# Editing a minibinder against RecX

The target was the regulatory protein RecX from an unclassified Bacteroidota.

Target sequence: MDKIIDEKEAIRRLSNICAKQEKSPNDILKKLRTWGFNSNDSKQILEKLQGSNFINDLRFASAYVNDKLKFNKWGKKKLAYMLSQNGIHSSVIADAIDSINQEDYEAIISEELRKKAKTIKSSNKREQEIKLMKFAESRGYEFEICRRLISL

Starting binder sequence: MSPERREYVDVMEENGDDLFEAAMHVRDPRRRERGLALAAEIDFLLDHPERLTPADVARLEQLVRIAEREYGVKPRRPRR

Computed backbone of the complex, before any changes:
Amino acid sequence: MDKIIDEKEAIRRLSNICAKQEKSPNDILKKLRTWGFNSNDSKQILEKLQGSNFINDLRFASAYVNDKLKFNKWGKKKLAYMLSQNGIHSSVIADAIDSINQEDYEAIISEELRKKAKTIKSSNKREQEIKLMKFAESRGYEFEICRRLISL
Amino acid sequence: MSPERREYVDVMEENGDDLFEAAMHVRDPRRRERGLALAAEIDFLLDHPERLTPADVARLEQLVRIAEREYGVKPRRPRR
């Protein structure tokens, strides 16, 4: 398939998009593929956008972490895996996640577990704890944190 | 956002969470990575729920079917 637009027009359009909202490397590569750019040309365009600071992977990852923790209540395990699926390098993921205040993070987990416990229909404590741990896994909460909080 | 759309979004977020959990238990690395990518696609489509198009909804429905067929995730459905 031939390219729909040339490289200069692609950079202009992507720069405008990135100015309005943080974008991951995979967001950019996906858009370039729809415009018909091959892998090598797409990689070079992505590098240009990164070099001109229209894309900054730590800036994206930090915004992502803040949004998903605040609104979706995702744990650090899920945040890390989903950032990886966005094309963010592991060292950048670690930096973004390390910025989370641990006390605030555990308070969110505690409240989410407390709320979930109220919705579980169970006649015995062991069954309830199993269901709570399954819920915690779906949110990506760390096992040791949840084990401590559930036993309270 | 309408109550029906909010319920739909909540249900699809739950389907995505269930797929994430199921994928995390897959031992084959290739199959696990695919399941996580599908869960990430559900999340991506739900980032702006006010702007869900019919094509986005069709893709979400397809992803739920894939999750059931390939990962054994029982689909959650909106209340009628």
């Amino acid at each position: 398939m031939d390219k729909i637009i040339d490289e200069k027009e692609a950079i202009r359009r992507l720069s405008n998009i990135c100015a309005k909202q943080e974008k991951s490397p995979n967001d950019i590569l996906k858009k370039l593929r729809t415009w018909g750019f091959n892998s090598n040309d797409s990689k070079q365009i992505l590098e240009k956008l990164q070099g001109s600071n229209f894309i900054n992977d730590l800036r994206f990852a930090s915004a992502y972490v803040n949004d998903k923790l605040k609104f979706n209540k995702w744990g650090k395990k899920k945040l890390a895996y989903m950032l990886s699926q966005n094309g963010i390098h592991s060292s950048v993921i670690a930096d973004a996640i390390d910025s989370i205040n641990q006390e605030d993070y555990e308070a969110i987990i505690s409240e989410e577990l407390r709320k979930k416990a109220k919705t579980i229909k169970s006649s015995n404590k062991r069954e309830q704890e199993i269901k709570l741990m399954k819920f915690a896994e779906s949110r990506g909460y760390e096992f040791e944190i949840c084990r401590r909080l559930i036993s309270l | 956002m309408s109550p029906e759309r909010r319920e739909y979004v909540d249900v699809m977020e739950e389907n995505g969470d269930d797929l994430f959990e199921a994928a995390m238990h897959v031992r084959d690395p290739r199959r696990r990575e695919r399941g996580l990518a599908l869960a990430a696609e559900i999340d991506f489509l739900l980032d702006h729920p006010e702007r869900l198009t019919p094509a986005d909804v069709a893709r979400l429905e397809q992803l739920v079917r894939i999750a059931e067929r390939e990962y054994g995730v029982k689909p959650r459905r909106p209340r009628r």

All structures and effects on binding described here are computational predictions, not measurements.

## Trial 1: V11A and M24S

Together, V11A and M24S were predicted to be detrimental to binding relative to the starting design, which remained the current lead. In the binder's first helix, V11 had no steady target contact, while M24 packed against target Y81. Serine is too short to cover an aromatic ring as methionine does, but the variant could not be placed reliably on the target, and either edit could have been responsible.

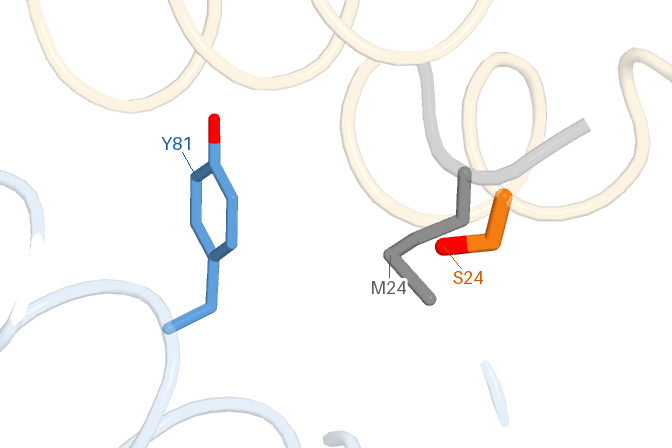
M24S beside target Y81, with the old side chain in gray, the new one in orange and target residues in blue. Only one of the repeated predictions is pictured each time, with dashes for its possible hydrogen bonds; only those that persist from model to model count as bonds in the text.

## Trial 2: D17H and F20P

In the D17H/F20P variant, predicted recognition of the target was poorer than in the current lead. Binder D17 had formed salt bridges with target K78 and R139, and F20, a turn further along, had packed against target K78, Y81 and M82. No dependable pose emerged. Histidine gives up the negative charge, while proline removes the aromatic surface and tends to break a helix, so both were plausible culprits.

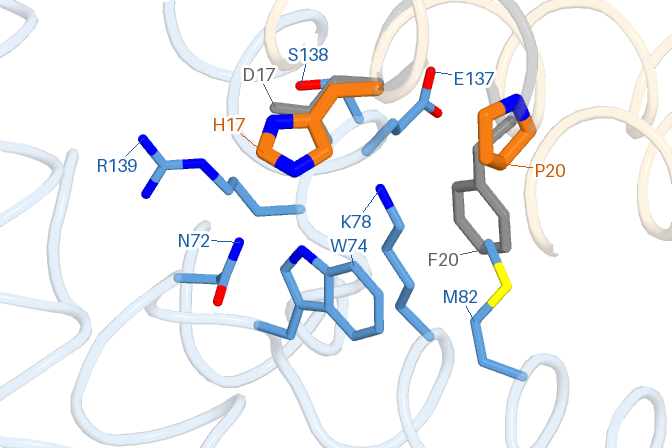
F20P and D17H laid onto the earlier design's pose, near target K78, M82, S138 and R139.

## Trial 3: E33N and D43W

Placed in the current lead, E33N and D43W shifted predicted binding unfavorably. In the second helix, binder E33 only grazed target Q85, whereas D43 hydrogen-bonded to target Y64, paired with K68 and lay against W74. Tryptophan may have been too bulky for that spot, though the uncertain pose and the accompanying edit left this a guess.

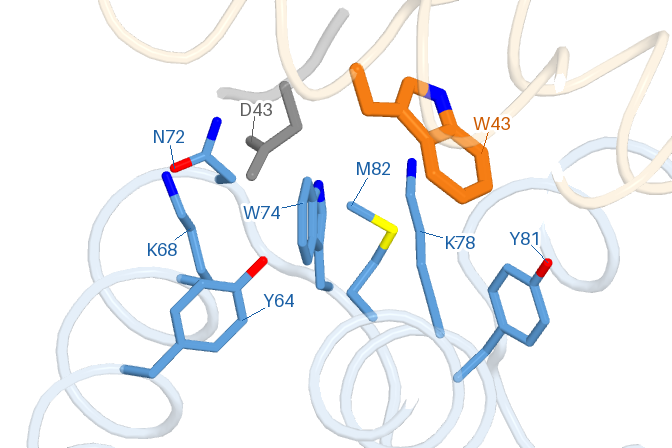
D43W among target residues including Y64, K68, N72 and W74.

## Trial 4: E13D and D17N

There was reason to expect that E13D with D17N would weaken binding. Binder E13 had only brushed target N72, and aspartate preserved its charge. Asparagine at 17 kept roughly the shape of aspartate but lacked the charge that complemented target K78 and R139. That seemed the likelier cause, although the edits were not separated and the complex was poorly defined.

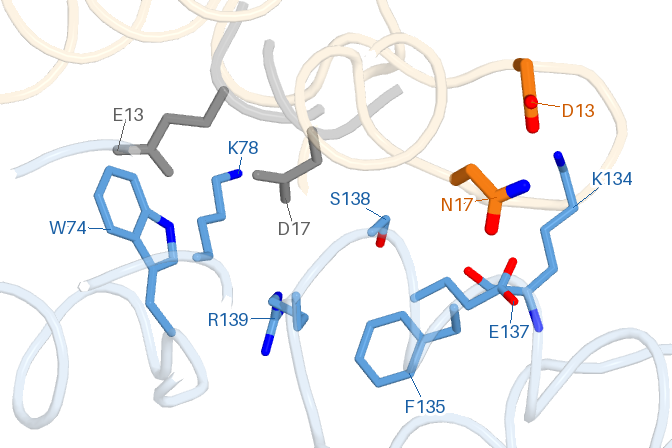
D17N and E13D laid onto the earlier design's pose, near target W74, K78, S138 and R139.

## Trial 5: E21L and A39G

The E21L/A39G variant was expected to bind more weakly than the current lead. Binder E21 had packed along target K134, E137 and S138, attracted by the lysine but uncomfortably near the like charge of E137. Leucine removed both electrostatic effects. Binder A39 hardly touched target M82, but glycine may have loosened the second helix. Without a trustworthy pose, neither edit could be singled out.

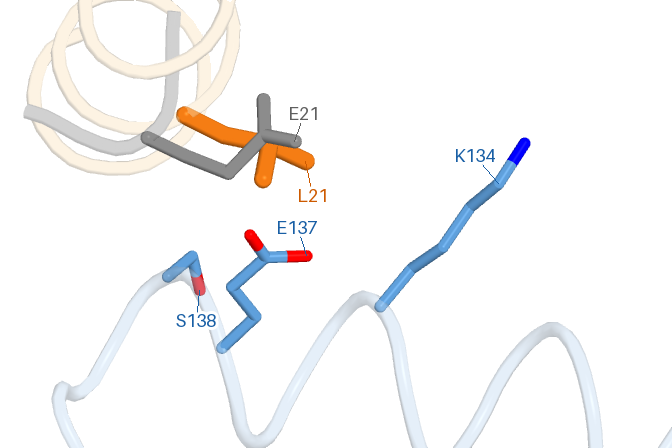
E21L beside target K134, E137 and S138.

## Trial 6: D17R and A39G

The computed verdict on D17R with A39G was that they destabilized binding, and again the binder found no convincing placement. Arginine put a positive charge where aspartate had engaged target K78 and R139, so repulsion was a reasonable inference. The helix-weakening glycine at binder position 39 may also have contributed.

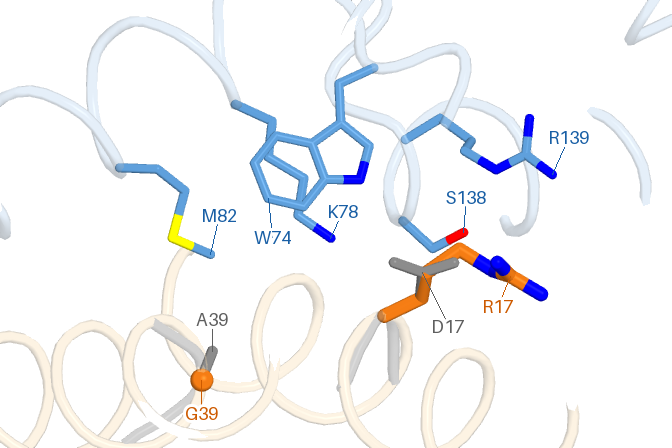
D17R and A39G laid onto the earlier design's pose, near target K78, M82 and R139.

## Trial 7: L36S

L36S was likely detrimental to binding relative to the current lead, by the prediction. Binder L36, in the second helix, had packed against target Y81, and this edit alone left the pose uncertain. A small polar side chain presumably could not replace leucine's hydrophobic contact with the ring.

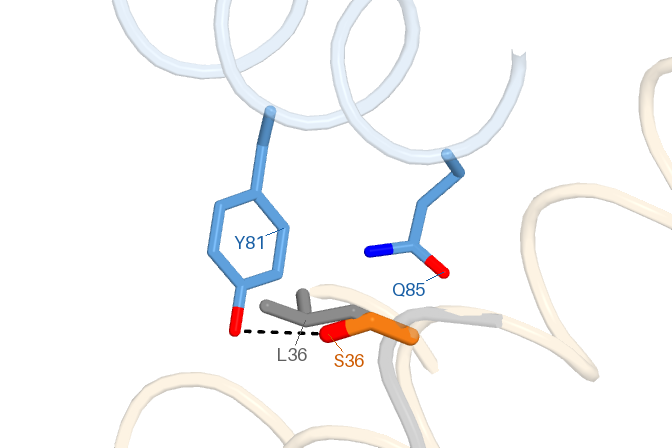
L36S near target Y81 and Q85.

## Trial 8: M24L and L36E

With M24L and L36E, modelled recognition of the target was poorer than in the current lead. Both binder residues had rested on target Y81. Leucine at 24 was a conservative change, while glutamate at 36 brought charge into a hydrophobic contact. No reliable pose was obtained, and although M24L could not be cleared, the result fitted a preference for a nonpolar residue at 36.

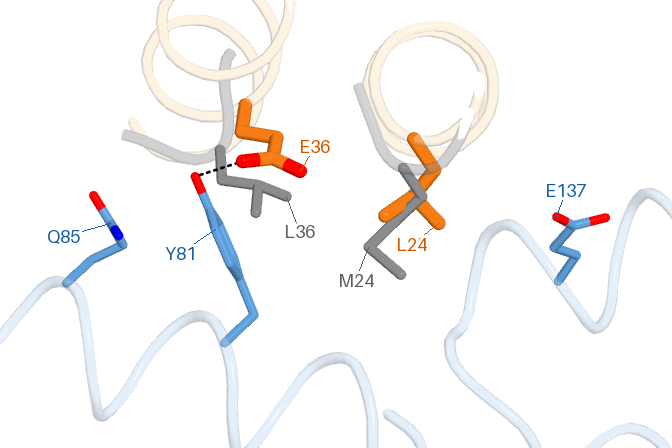
L36E and M24L near target Y81, Q85 and E137.

## Trial 9: G16D

G16D left predicted binding about where it was and was not carried forward. Binder G16 had skimmed target K78, and aspartate only skimmed K78 and W74, forming no salt bridge. Elsewhere, binder L36 gained packing on target Q85 and A37 gained a backbone hydrogen bond to it, while binder D43 lost its hydrogen bond to target Y64. Merely placing an acid near a lysine apparently offered little.

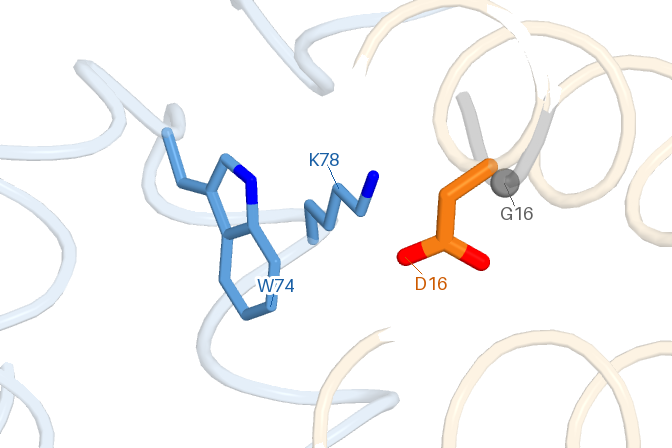
G16D beside target W74 and K78.

## Trial 10: D17E and M24A

D17E together with M24A gave reason to expect weaker binding, and the pose was unresolved. Glutamate kept the charge at binder position 17, but its extra methylene may have spoiled the geometry with target K78 and R139. Alanine at 24 also removed most of the side chain that had met target Y81, so this was not a clean test of acid length.

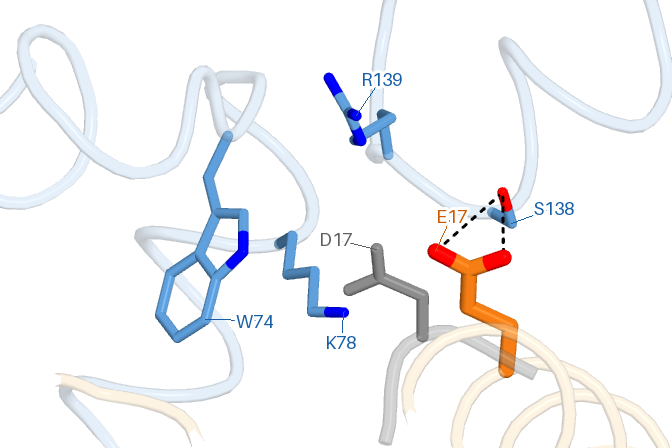
D17E near target W74, K78, S138 and R139.

## Trial 11: D17F

The D17F variant was predicted to bind more weakly than the current lead and had no well-defined pose. Here binder position 17 was changed alone. Phenylalanine could not form aspartate's salt bridges with target K78 and R139, and it crowded a spot beside target S138, suggesting that this basic patch suited a compact acid.

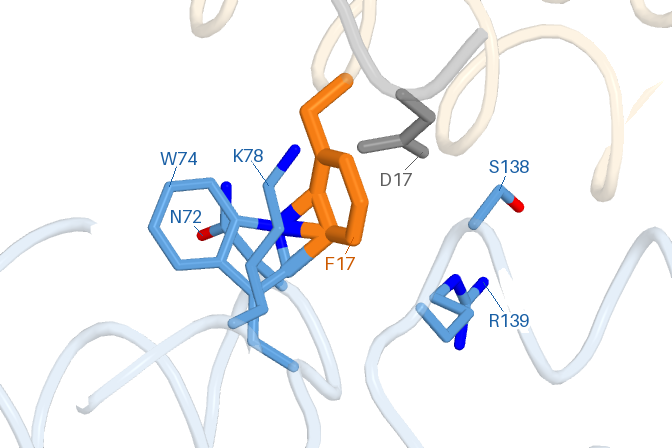
D17F among target N72, W74, K78, S138 and R139.

## Trial 12: F44Q

The computed verdict on F44Q was that it stabilized binding, and this variant became the current lead. Binder F44, in the second helix, had made only glancing contact with target D27, and glutamine made equally slight contact with target N86. A polar residue may have suited this polar rim better, but the contacts did not explain the gain.

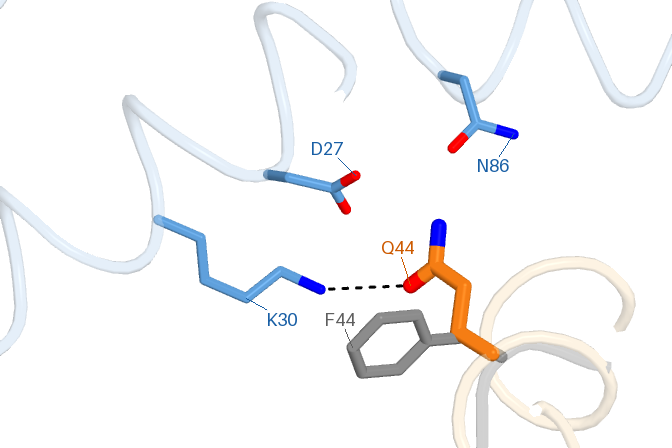
F44Q near target D27, K30 and N86.

## Trial 13: D18Y and F20N

D18Y and F20N were predicted to be strongly detrimental to binding relative to the current lead, leaving no credible pose. Binder D18 had scarcely reached target S138, whereas F20 was nestled against target K78, Y81, M82 and S138. Replacing that broad nonpolar ring with a small amide was the more obvious liability, though the added tyrosine was not tested separately.

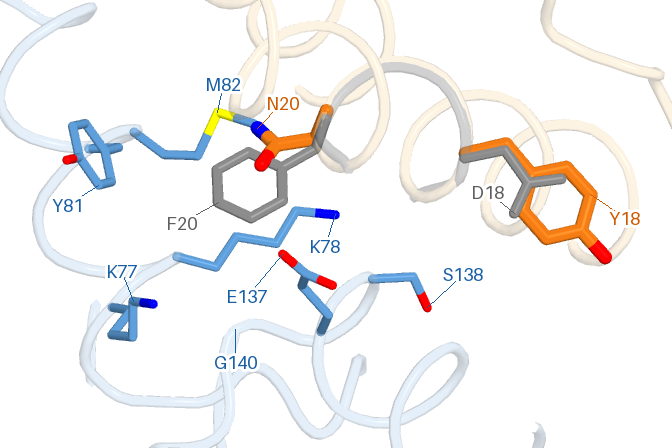
F20N and D18Y laid onto the earlier design's pose, near target K78, Y81, M82 and S138.

## Trial 14: D17Y and M24Q

In the D17Y/M24Q variant, predicted recognition was far poorer than in the current lead. Tyrosine removed the binder's charge opposite target K78 and R139, and glutamine made the side chain facing target Y81 more polar. The binder could not be positioned with confidence. The result echoed D17F, although M24Q may have shared the blame.

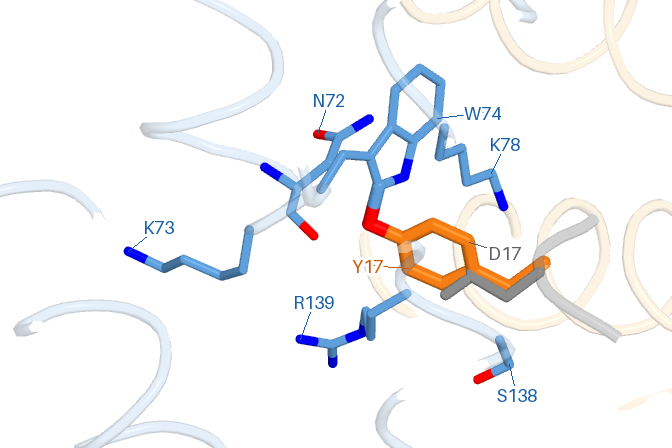
D17Y among target residues including W74, K78, S138 and R139.

## Trial 15: E13R and E21Y

Placed in the current lead, E13R and E21Y shifted predicted binding favorably, and both were carried forward. Binder E13 had by then been hydrogen-bonding to target N72, which arginine only brushed. Binder E21 had packed on target E137 and S138, close to the former's negative charge; tyrosine packed on both and on K134 too. Relieving the repulsion while covering more surface was an appealing explanation, but the edits were only tested together.

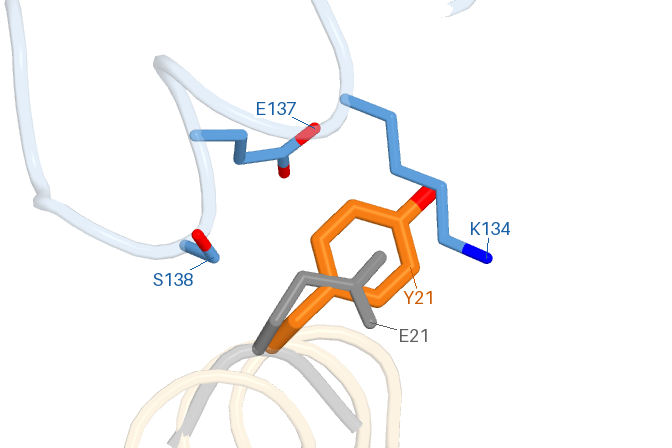
E21Y beside target K134, E137 and S138.

## Trial 16: A40R and D43E

There was reason to expect that A40R with D43E would make binding much weaker. Arginine at binder position 40 retained alanine's packing on target Q85 and added a hydrogen bond to N86. Glutamate at 43 kept aspartate's hydrogen bond to target N72 and packing on W74, but lost the salt bridge and packing with K68. Binder F20 also lost contact with target S138. The longer side chains may have nudged the binder out of register, at a cost the new hydrogen bond could not repay.

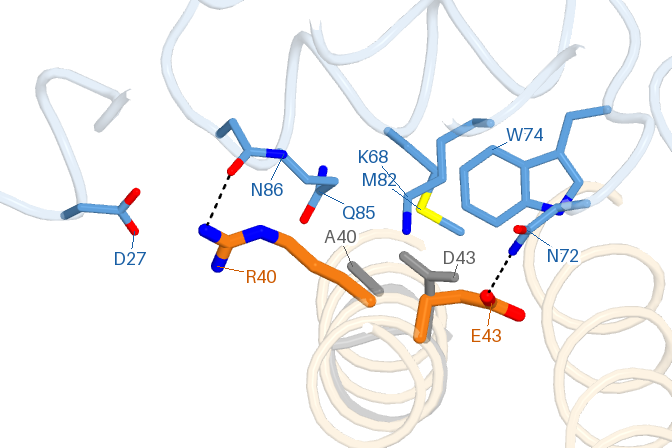
D43E and A40R near target K68, N72, W74, Q85 and N86.

## Trial 17: A37Q and D43F

The A37Q/D43F variant was expected to bind more strongly than the current lead, and it took over that role. At binder position 37, the backbone hydrogen bond moved from target Q85 to Y81. Phenylalanine at 43 gave up aspartate's links to target K68 and N72 and packed against W74, K78 and M82, whose ring and aliphatic stretches offer a nonpolar surface.

The surroundings shifted too. Binder E33 gained packing and a hydrogen bond with target Y81, and A40 reached target M82, while binder F20 lost target M82 and S138, and M24 left target Y81. Phenylalanine may have fitted where the larger tryptophan did not, but neither was tried alone, so the credit belonged to the pair of edits.

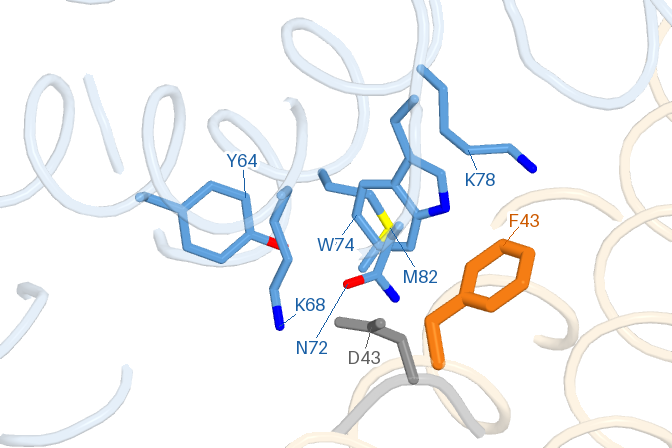
D43F among target residues including K68, W74, K78 and M82.

## Trial 18: Q37F and D47G

The computed verdict on Q37F with D47G was that they severely destabilized binding, and no reliable complex emerged. Binder Q37 had met target Y81 through a backbone hydrogen bond, which a bulky ring might have disturbed. Glycine at 47 removed the binder's salt bridge to target K68, perhaps more costly now that position 43 no longer supplied one. The two effects could not be disentangled.

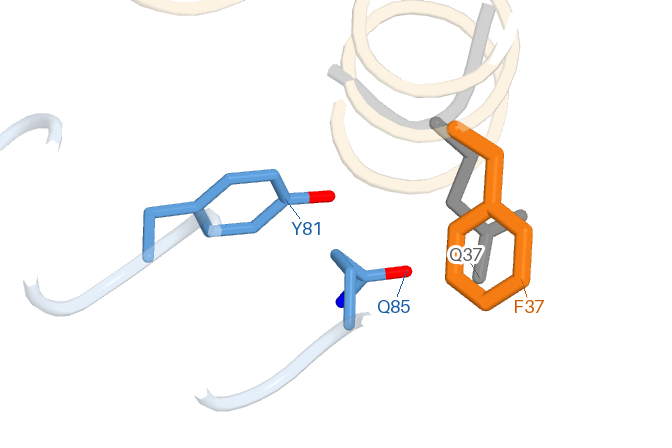
Q37F near target Y81 and Q85.

## Trial 19: V57I

V57I was predicted to be about neutral for binding relative to the current lead and was not kept. Neither valine nor isoleucine at this position in the binder's third helix made steady contact with the target, consistent with a conservative change away from the interface.

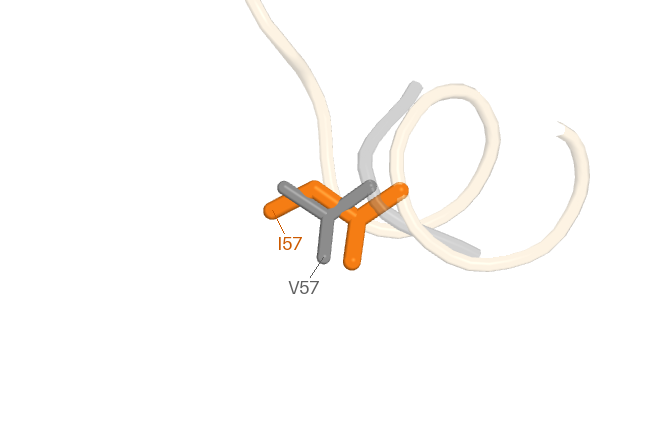
V57I, with no target residue close enough to be drawn.

## The final design and what the target wants

The best design came from trial 17 and carried E13R, E21Y, A37Q, D43F and F44Q. It had a confidently modelled interface and was predicted to bind far better than the start.

Final binder sequence: MSPERREYVDVMRENGDDLFYAAMHVRDPRRRERGLQLAAEIFQLLDHPERLTPADVARLEQLVRIAEREYGVKPRRPRR

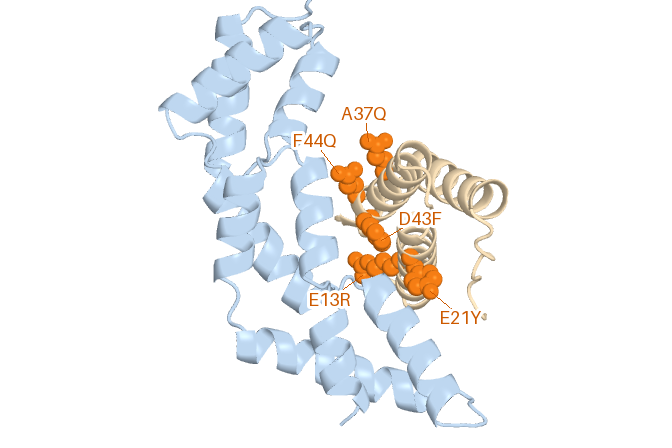
The final complex, with the target in pale blue, the binder in pale orange and side chains that differ from the start as orange spheres.

The predictions favored a nonpolar center flanked by well-placed acids. Binder F20 packed on target K78 and Y81, L36 on Y81, A40 on M82 and Q85, and F43 on W74, K78 and M82. That suggested phenylalanine at 20 and 43, a hydrophobic residue at 36 and a small one at 40. Target Y81 also hydrogen-bonded with binder E33 and made a backbone hydrogen bond with Q37.

On the flanks, the predictions favored aspartate at 17, facing target K78 and R139, and at 47, facing target K68. The preferred design also had an uncharged aromatic at 21 along target K134, E137 and S138, with binder H25 hydrogen-bonding to E137, and polar glutamine at 44 on the rim.

The clearest things to avoid were replacing D17, since every variant that did so had weaker predicted binding, and putting a polar residue at 36. Losing the ring at 20, lengthening 40 and 43 to arginine and glutamate, and introducing glycine at 39 or 47 were also disfavored. Only D17F, L36S and F44Q shifted predicted binding as single edits, so the other preferences rested on paired changes and modelled contacts.